Scientist: A glutamate on a loop of the target sits among several side chains of our nanobody, so that is where I would look first. The target is the bacterial addiction module toxin RelE: MYQIRYRSSAAKMLQRMPNNIAKTVVRKINQLAENPYAPNNNVTRLTGERGYRLRVGDWRVLYEIHDDTVIIEIVKIGPRGGVYR

The starting nanobody is: QVQLVESGGGLVQPGGSLRLSCVASGFTSNSYIANWFRQAPGKEREFVAGVNAATGKLYYADSVKGRFTVSRDDAKNTVYLQMNSLKPEDTGVYYCKRVFLSIPRYLWGQGTQVTVSS

Folding the sequences together gives this model.
Amino acid sequence: MYQIRYRSSAAKMLQRMPNNIAKTVVRKINQLAENPYAPNNNVTRLTGERGYRLRVGDWRVLYEIHDDTVIIEIVKIGPRGGVYR
Amino acid sequence: QVQLVESGGGLVQPGGSLRLSCVASGFTSNSYIANWFRQAPGKEREFVAGVNAATGKLYYADSVKGRFTVSRDDAKNTVYLQMNSLKPEDTGVYYCKRVFLSIPRYLWGQGTQVTVSS
């Protein structure tokens, strides 16, 4: 499985979220590790080769896939509309 | 020293079948993810099908589900894509990609052309 790594900004957002929402977000992130390229209706490929967005309810997770190290890097987590800026 | 080589592409009529092969040489491991992608002229490369060899789970794009099948022969270090009921929209260059989970390394094959036309 890919290893999941959080940037500090993403980790801080998880700590600020309600616990039940944070648990759901973490579970959905961990589901990417088995095959991050597999079809997922909640995933959108962003501009650039590594950038992706995962939707979890009203939340958005920006992440990158690093095949050379087998890592999924969680770049940012934020509410709908606030994660891109 | 490690290579992926795709083969099995060609010209076929609509409704026909092809079997693509992706052979790994120079290294063996049962801990990998293998994905097939395709790219039509003027379009971005898209996911087609894949397998996590460690779990045995198979993955298919909606556009190919029911028509394409991924399989493996670990003795030959080969992953297959069986393509049935081919359509003109399946035309493109098919690439295999392998990510080795126990020794972080990934490889792309050079691609094999699939053309579906009457």
């Amino acid at each position: 499985m890919y290893q999941i790594r959080y940037r500090s900004s993403a980790a801080k957002m998880l700590q600020r979220m309600p616990n039940n929402i944070a648990k759901t977000v973490v579970r959905k992130i961990n589901q990417l590790a088995e095959n991050p390229y597999a079809p997922n209706n909640n995933v959108t490929r962003l501009t650039g080769e590594r950038g992706y967005r995962l939707r979890v309810g009203d939340w958005r997770v920006l992440y990158e896939i690093h095949d050379d190290t087998v890592i999924i890097e969680i770049v940012k987590i934020g509410p709908r509309g606030g994660v891109y800026r | 020293q490690v290579q992926l080589v795709e083969s099995g592409g060609g010209l076929v009529q609509p409704g026909g079948s092809l079997r693509l092969s992706c052979v790994a040489s120079g290294f063996t491991s049962n801990s990998y993810i293998a994905n097939w992608f395709r790219q039509a002229p003027g379009k971005e490369r898209e996911f087609v099908a894949g397998v996590n060899a460690a779990t045995g789970k198979l993955y298919y794009a909606d556009s190919v589900k029911g028509r394409f099948t991924v399989s493996r022969d670990d003795a030959k270090n080969t992953v297959y894509l069986q393509m049935n009921s081919l359509k003109p929209e399946d035309t493109g260059v098919y690439y295999c990609k392998r990510v080795f989970l126990s020794i972080p390394r990934y490889l792309w094959g050079q691609g094999t052309q699939v053309t579906v036309s009457s």

Colleague: That is target E34, numbering sequentially along each chain, without an antibody scheme. The site is mostly loops, taking in the target's M1, Y2, E34, N35, Y37, A38, P39 and D67 to T69, plus V70 on a strand. Every structure and binding effect here comes from computation, with no experiment behind it. Each step is compared with the working design, the best so far.

Scientist: Binder I33, in CDR1, rests against target Y2 and N35. Binder N52, in CDR2, touches target E34 and hydrogen-bonds to its backbone. Tell me what I33→H with N52→H does to affinity.

Colleague: It lowers predicted affinity sharply, and no reliable pose emerges. Two rigid rings may fit poorly where smaller side chains sat, though either replacement could be responsible.

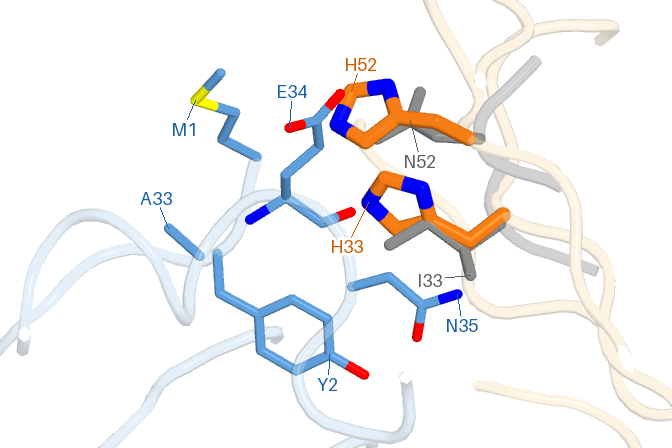
I33→H and N52→H overlaid on the earlier pose near target Y2, E34 and N35, with old side chains gray, new ones orange and target residues blue. Throughout, dashed lines are the polar contacts of just the one model drawn; only those that persist from model to model count as bonds in the text.

Scientist: The binder's own N35, in CDR1, hydrogen-bonds to the target's N35. Should N35→Q be considered a gain-of-binding variant?

Colleague: No, it is predicted to lose a great deal of binding, and its placement becomes uncertain. Glutamine keeps the amide but adds a carbon, so the interaction probably depends on exact reach.

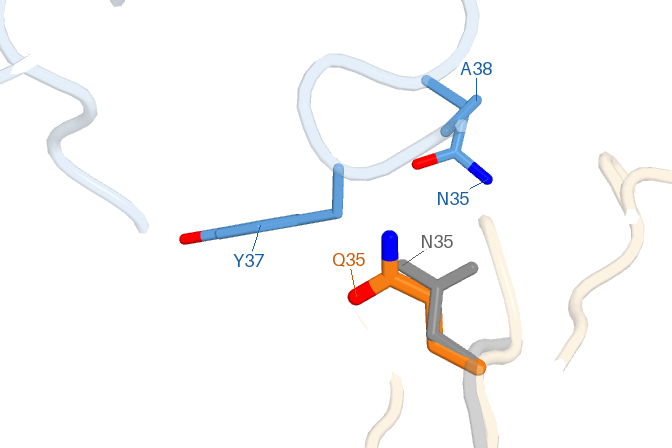
N35→Q overlaid on the earlier pose, beside target N35, Y37 and A38.

Scientist: Binder Y59, in CDR2, hydrogen-bonds to target E34 and lies against E34, N35 and A38. Does Y59→R favour binding or disfavour it?

Colleague: Neither, the prediction suggests, so tyrosine stays. Arginine forms a salt bridge with E34 and still touches A38. The charge pair may simply offset the lost ring contacts.

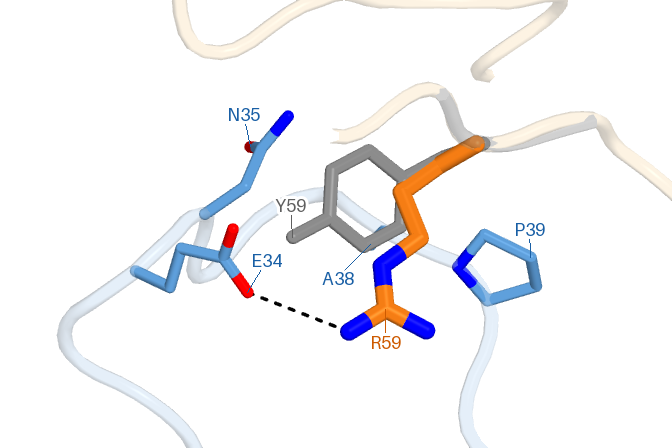
Y59→R with target E34, N35, A38 and P39.

Scientist: Next are I33→S, at the binder's contact with target Y2 and N35, and Y106→F, in CDR3 against target D67 and D68. What do they do to affinity?

Colleague: Computed affinity drops steeply, leaving no trustworthy pose. Serine gives up nonpolar surface and phenylalanine removes a hydroxyl near the aspartates. Either loss might matter.

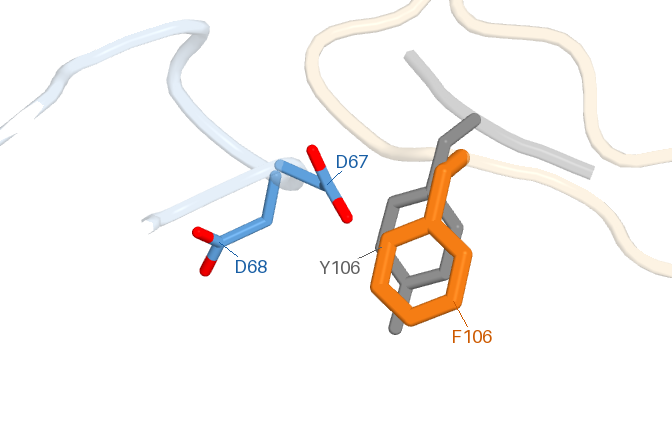
Y106→F beside target D67 and D68.

Scientist: Take I33→V at that same contact, with Y59→F beside target E34, N35 and A38. Is this a gain-of-binding variant?

Colleague: No, predicted binding is neutral, and neither is kept. Valine touches only target N35, while binder L101 picks up Y2. Phenylalanine keeps the ring contacts without the hydrogen bond. A neighbour seems able to cover for a slightly shorter branched side chain at 33.

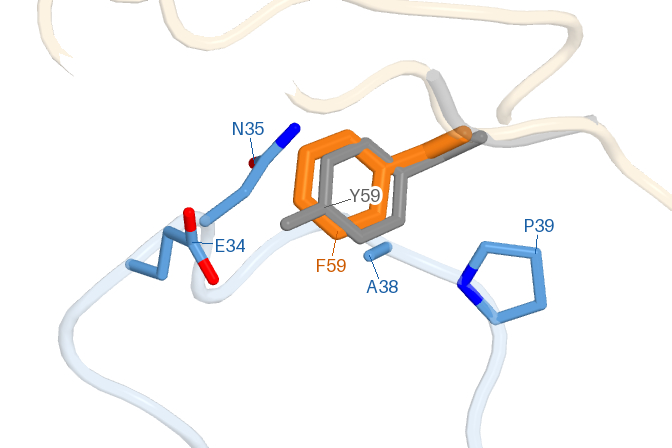
Y59→F with target E34, N35, A38 and P39.

Scientist: Now I33→Y, again facing target Y2 and N35, comes with V99→I, where the CDR3 valine touches target D67 and V70. Does the pair favour binding?

Colleague: It strongly disfavours it in the model, and no dependable arrangement is found. Both add bulk, so crowding is plausible, but I cannot assign it to one position.

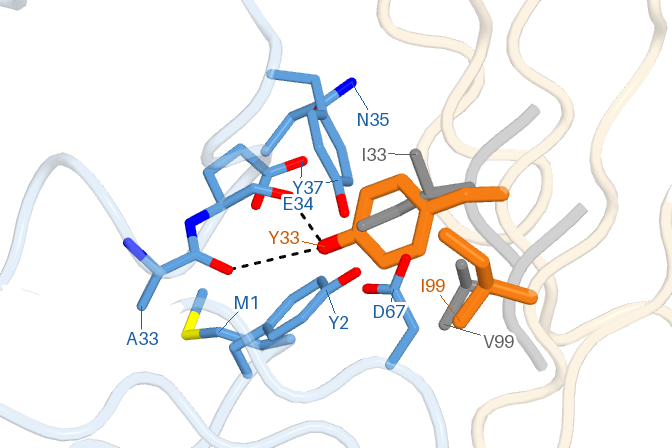
I33→Y and V99→I among target Y2, N35, Y37 and D67.

Scientist: Binder Y106 lies along target D67 and D68. Tell me what Y106→Q alone does to affinity.

Colleague: It leaves predicted affinity about unchanged, so it is not adopted. Glutamine touches both aspartates and hydrogen-bonds to D68, while binder T55 loses its hydrogen bond to target E34. The ring appears dispensable here.

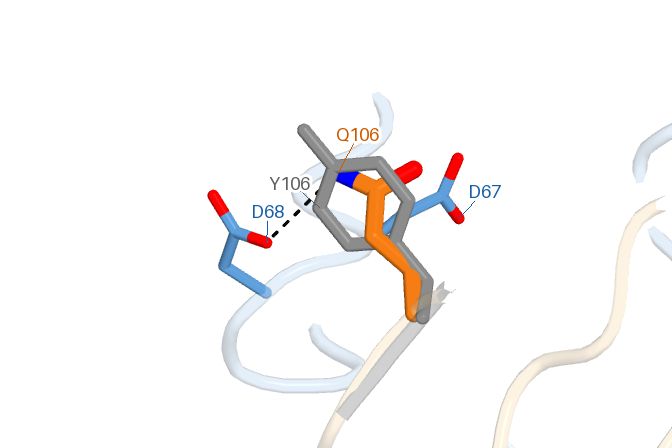
Y106→Q beside target D67 and D68.

Scientist: Binder K57, in CDR2, leans on target E34 and forms a salt bridge with it. Binder L101, in CDR3, only grazes target M1 and V70. Does K57→G with L101→I count as a gain?

Colleague: No, modelled binding is neutral, and the working design stands. Glycine hardly reaches E34, and isoleucine still just brushes M1 and V70. Either that salt bridge is worth little or the other replacement masks its loss.

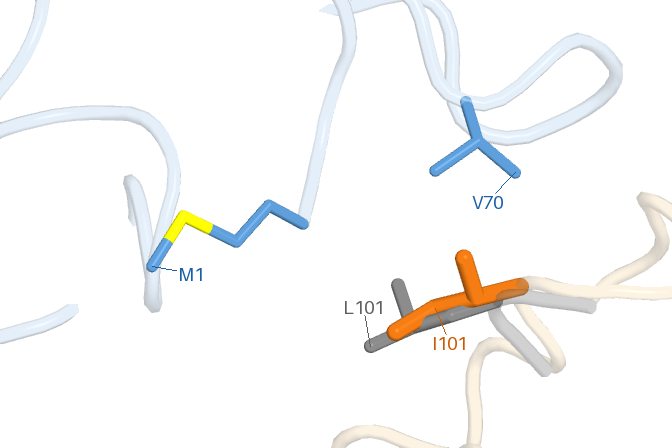
L101→I near target M1 and V70.

Scientist: Binder K97, in CDR3, hydrogen-bonds to target Y37 and sits against D67 in a salt bridge. Binder V99 touches target D67 and V70. Do K97→R and V99→K favour binding or disfavour it?

Colleague: They disfavour it heavily in the prediction, with no credible pose. Extra positive charge near an aspartate sounds attractive, but lysine replaces a nonpolar contact with V70, and arginine is bulkier than the original lysine. Either could spoil the fit.

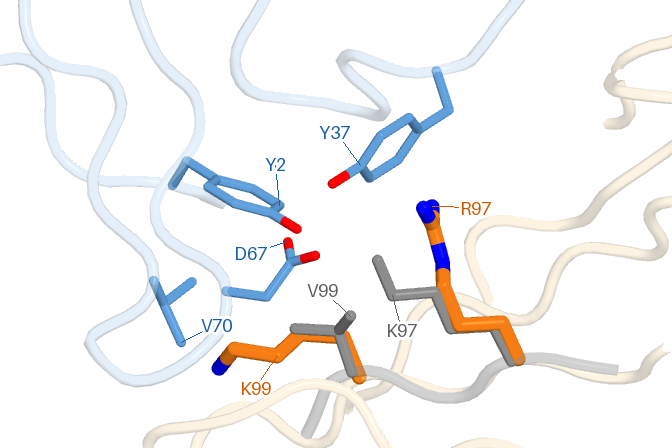
K97→R and V99→K overlaid on the earlier pose, with target Y2, Y37, D67 and V70.

Scientist: Binder L101 skims target M1 and V70, and binder R105, also in CDR3, skims target D67. What do L101→I and R105→K do to affinity?

Colleague: They raise predicted affinity, and both enter the working design. Isoleucine now settles against M1 and V70, while lysine lightly touches D67, D68 and V70. Closer nonpolar packing may help, but L101→I gave no gain alongside K57→G, so the credit belongs to the pair.

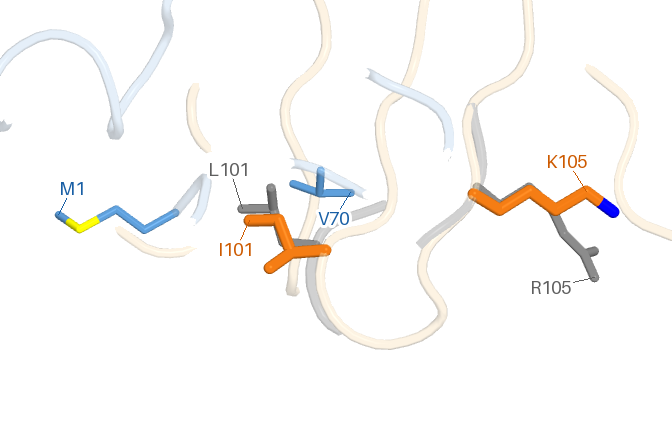
L101→I and R105→K, with target M1 and V70.

Scientist: On that background, binder Y106 still meets target D67 and D68. Should Y106→R be considered a gain-of-binding variant?

Colleague: No, it is predicted to lose much of its binding, and the pose becomes unreliable. No contacts are available to explain that. Apparently, opposite charge alone does not make a side chain suit these aspartates.

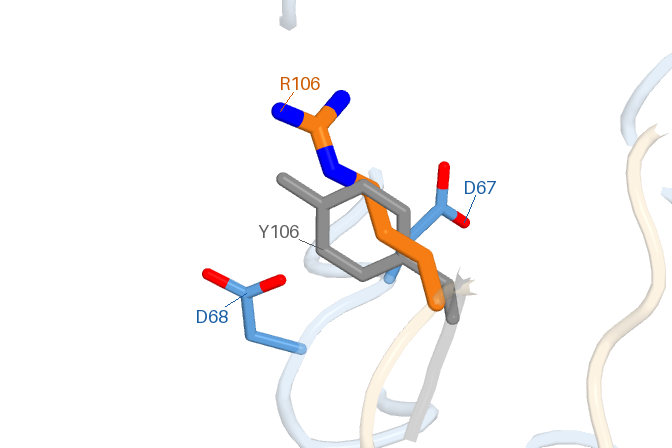
Y106→R beside target D67 and D68.

Scientist: K97→G replaces the binder's link to target Y37 and D67, and P104→I replaces a CDR3 proline resting on target T69 and V70. Is binding favoured?

Colleague: It is predicted to be disfavoured. Glycine makes no lasting contact, while isoleucine keeps T69 and V70. Binder I101 also loses target V70, and binder Y106 loses D68. Removing the lysine's polar links probably hurts, though losing proline could also loosen the loop.

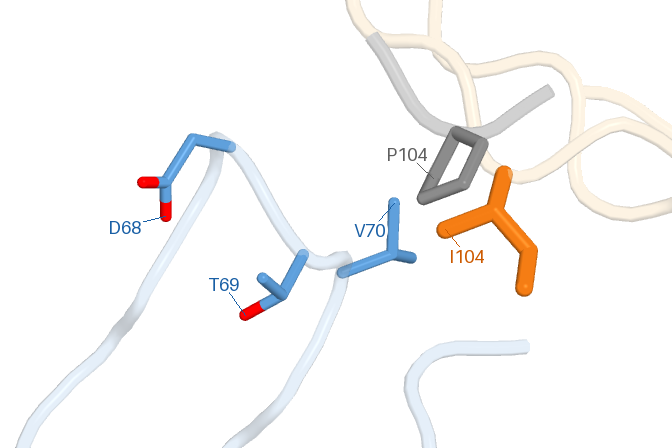
P104→I with target D68, T69 and V70.

Scientist: In the working design, binder Y59 touches target N35 and A38, and binder P104 touches target T69 and V70. Tell me what Y59→F with P104→R does to affinity.

Colleague: It raises computed affinity, and both are carried forward. Phenylalanine reaches E34 as well as N35 and A38, arginine lies against V70, and binder T55 and K57 close in on E34. A snugger fit around the glutamate may explain it. Still, Y59→F was neutral alongside I33→V, and neither replacement is isolated.

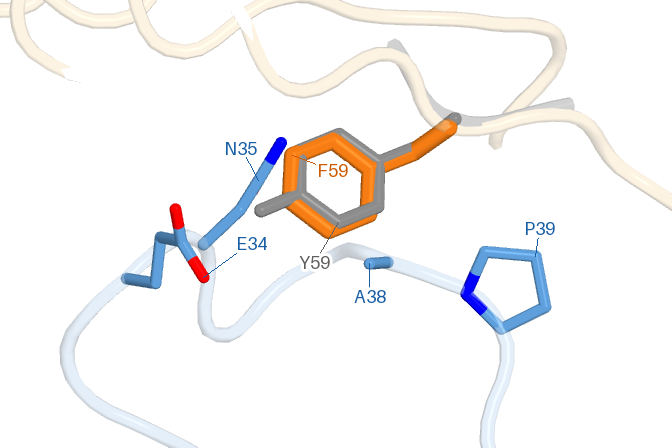
Y59→F with target E34, N35, A38 and P39.

Scientist: Binder N52 hydrogen-bonds to the backbone of target E34, binder T55 in the same loop also hydrogen-bonds to E34, and both press against it. Is N52→T with T55→N a gain?

Colleague: No, it loses binding in the model. Both hydrogen bonds survive, yet position 55 and binder K57 no longer pack against E34. That suggests the shape around the glutamate matters along with the hydrogen bonds.

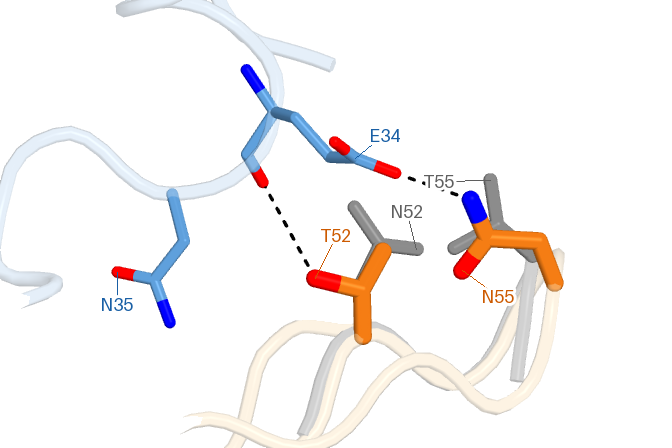
N52→T and T55→N beside target E34 and N35.

Scientist: Binder A54, in CDR2, has no consistent contact with the target. Does A54→E favour binding or disfavour it?

Colleague: It favours it, by prediction, and joins the working design. The glutamate hydrogen-bonds to the backbone of target M1. Its longer side chain probably reaches a partner that alanine could not, without sacrificing an existing contact.

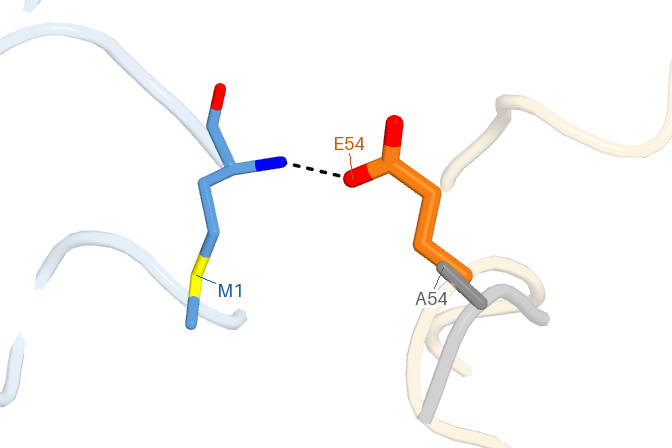
A54→E beside target M1.

Scientist: Binder F59 covers target E34, N35 and A38. What does F59→A do to affinity?

Colleague: It leaves expected affinity roughly unchanged, and phenylalanine stays. Alanine touches only A38, so the ring's other contacts seem to contribute little. That is another reason not to credit phenylalanine alone for the earlier gain.

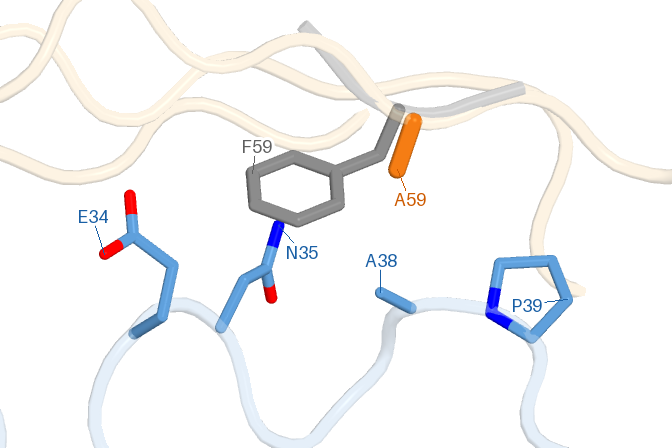
F59→A with target E34, N35, A38 and P39.

Scientist: Binder K97 still links target Y37 and D67. Should K97→R by itself be considered a gain-of-binding variant?

Colleague: No, it loses predicted binding. Arginine keeps the packing and salt bridge with D67 but drops the hydrogen bond to Y37. Lysine's compact charged tip seems better shaped to serve both partners.

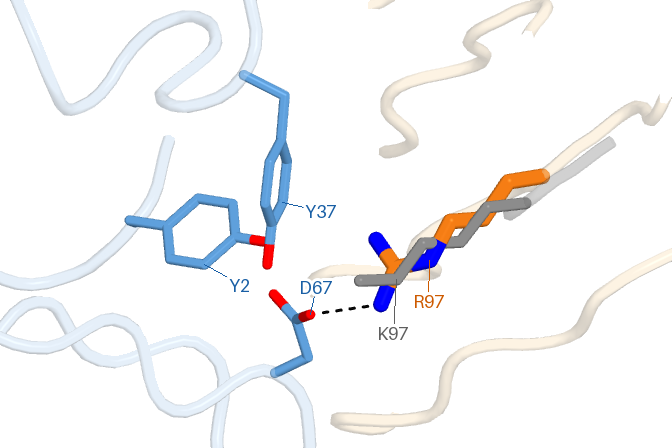
K97→R with target Y2, Y37 and D67.

Scientist: Consider N52→K with T55→H, at the two binder residues that touch and hydrogen-bond to target E34. Do they favour binding?

Colleague: They disfavour it severely in the model, which finds no convincing pose. Lysine could in principle pair with a glutamate, but both replacements are larger and may overfill the space around it.

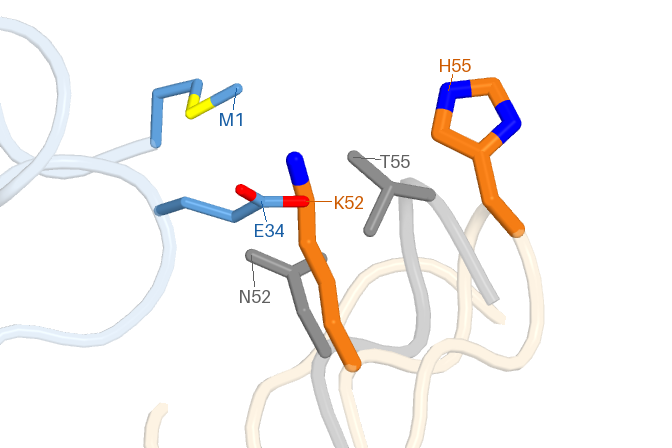
N52→K and T55→H near target M1 and E34.

Scientist: F59→P replaces the binder's ring over target E34, N35 and A38, and Y106→D replaces the one along target D67 and D68. Tell me what they do to affinity.

Colleague: They leave predicted affinity about the same, and neither is kept. Proline touches only A38. Aspartate contacts both target aspartates and hydrogen-bonds to the backbone of D68, despite the like charge of nearby D67. Binder N52 gains a hydrogen bond to target E34, while binder K97 loses its bond to Y37. These gains and losses may cancel.

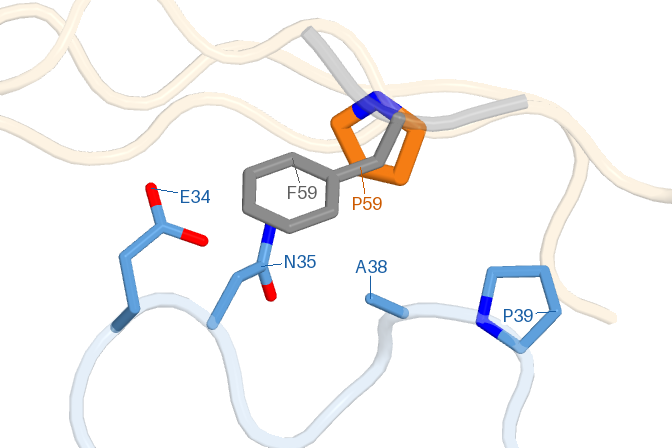
F59→P with target E34, N35, A38 and P39.

Scientist: Which design comes out best overall?

Colleague: The one carrying A54→E, Y59→F, L101→I, P104→R and R105→K. It has a confidently modelled interface and is predicted to bind far better than the start: QVQLVESGGGLVQPGGSLRLSCVASGFTSNSYIANWFRQAPGKEREFVAGVNAETGKLFYADSVKGRFTVSRDDAKNTVYLQMNSLKPEDTGVYYCKRVFISIRKYLWGQGTQVTVSS

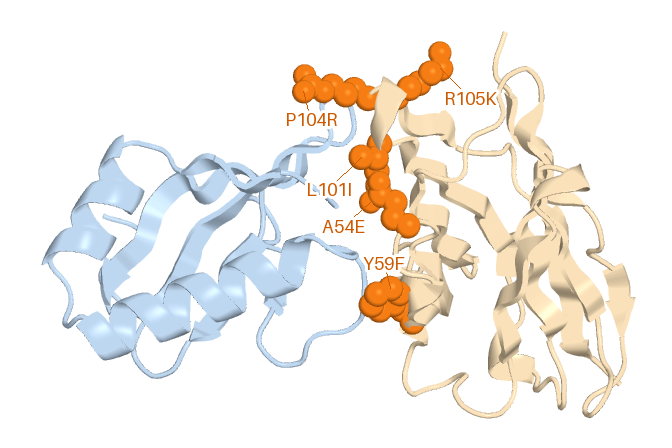
The whole final complex, with the target pale blue, the binder pale orange and side chains that differ from the start as orange spheres.

Scientist: So what does this target want from a binder?

Colleague: The predictions favour short polar side chains fitted closely around target E34, namely binder N52 and T55, with a glutamate at 54 reaching the backbone of target M1. They favour asparagine at binder 35 for the target's N35, and lysine at 97 between target Y37 and D67.

For nonpolar contact, they favour a modest branched residue at binder 33 beside target Y2, with V99 and I101 against target V70, although those positions changed only in pairs. The same caution applies to R104, which lies over target T69 and V70 in the final model, and to K105. The binder's framework F37 and F47 cover target Y37, with F47 extending over A38 and P39, but neither is varied here.

Binder position 59 is permissive, and 106 tolerates glutamine or, in one pairing, aspartate. The predictions argue against lengthening 35, replacing the lysine at 97 or putting arginine at 106, and, less directly, against bulky residues at 33, 52 and 55. Although the site is acidic, they favour side chains of the right reach and shape over simply adding positive charge.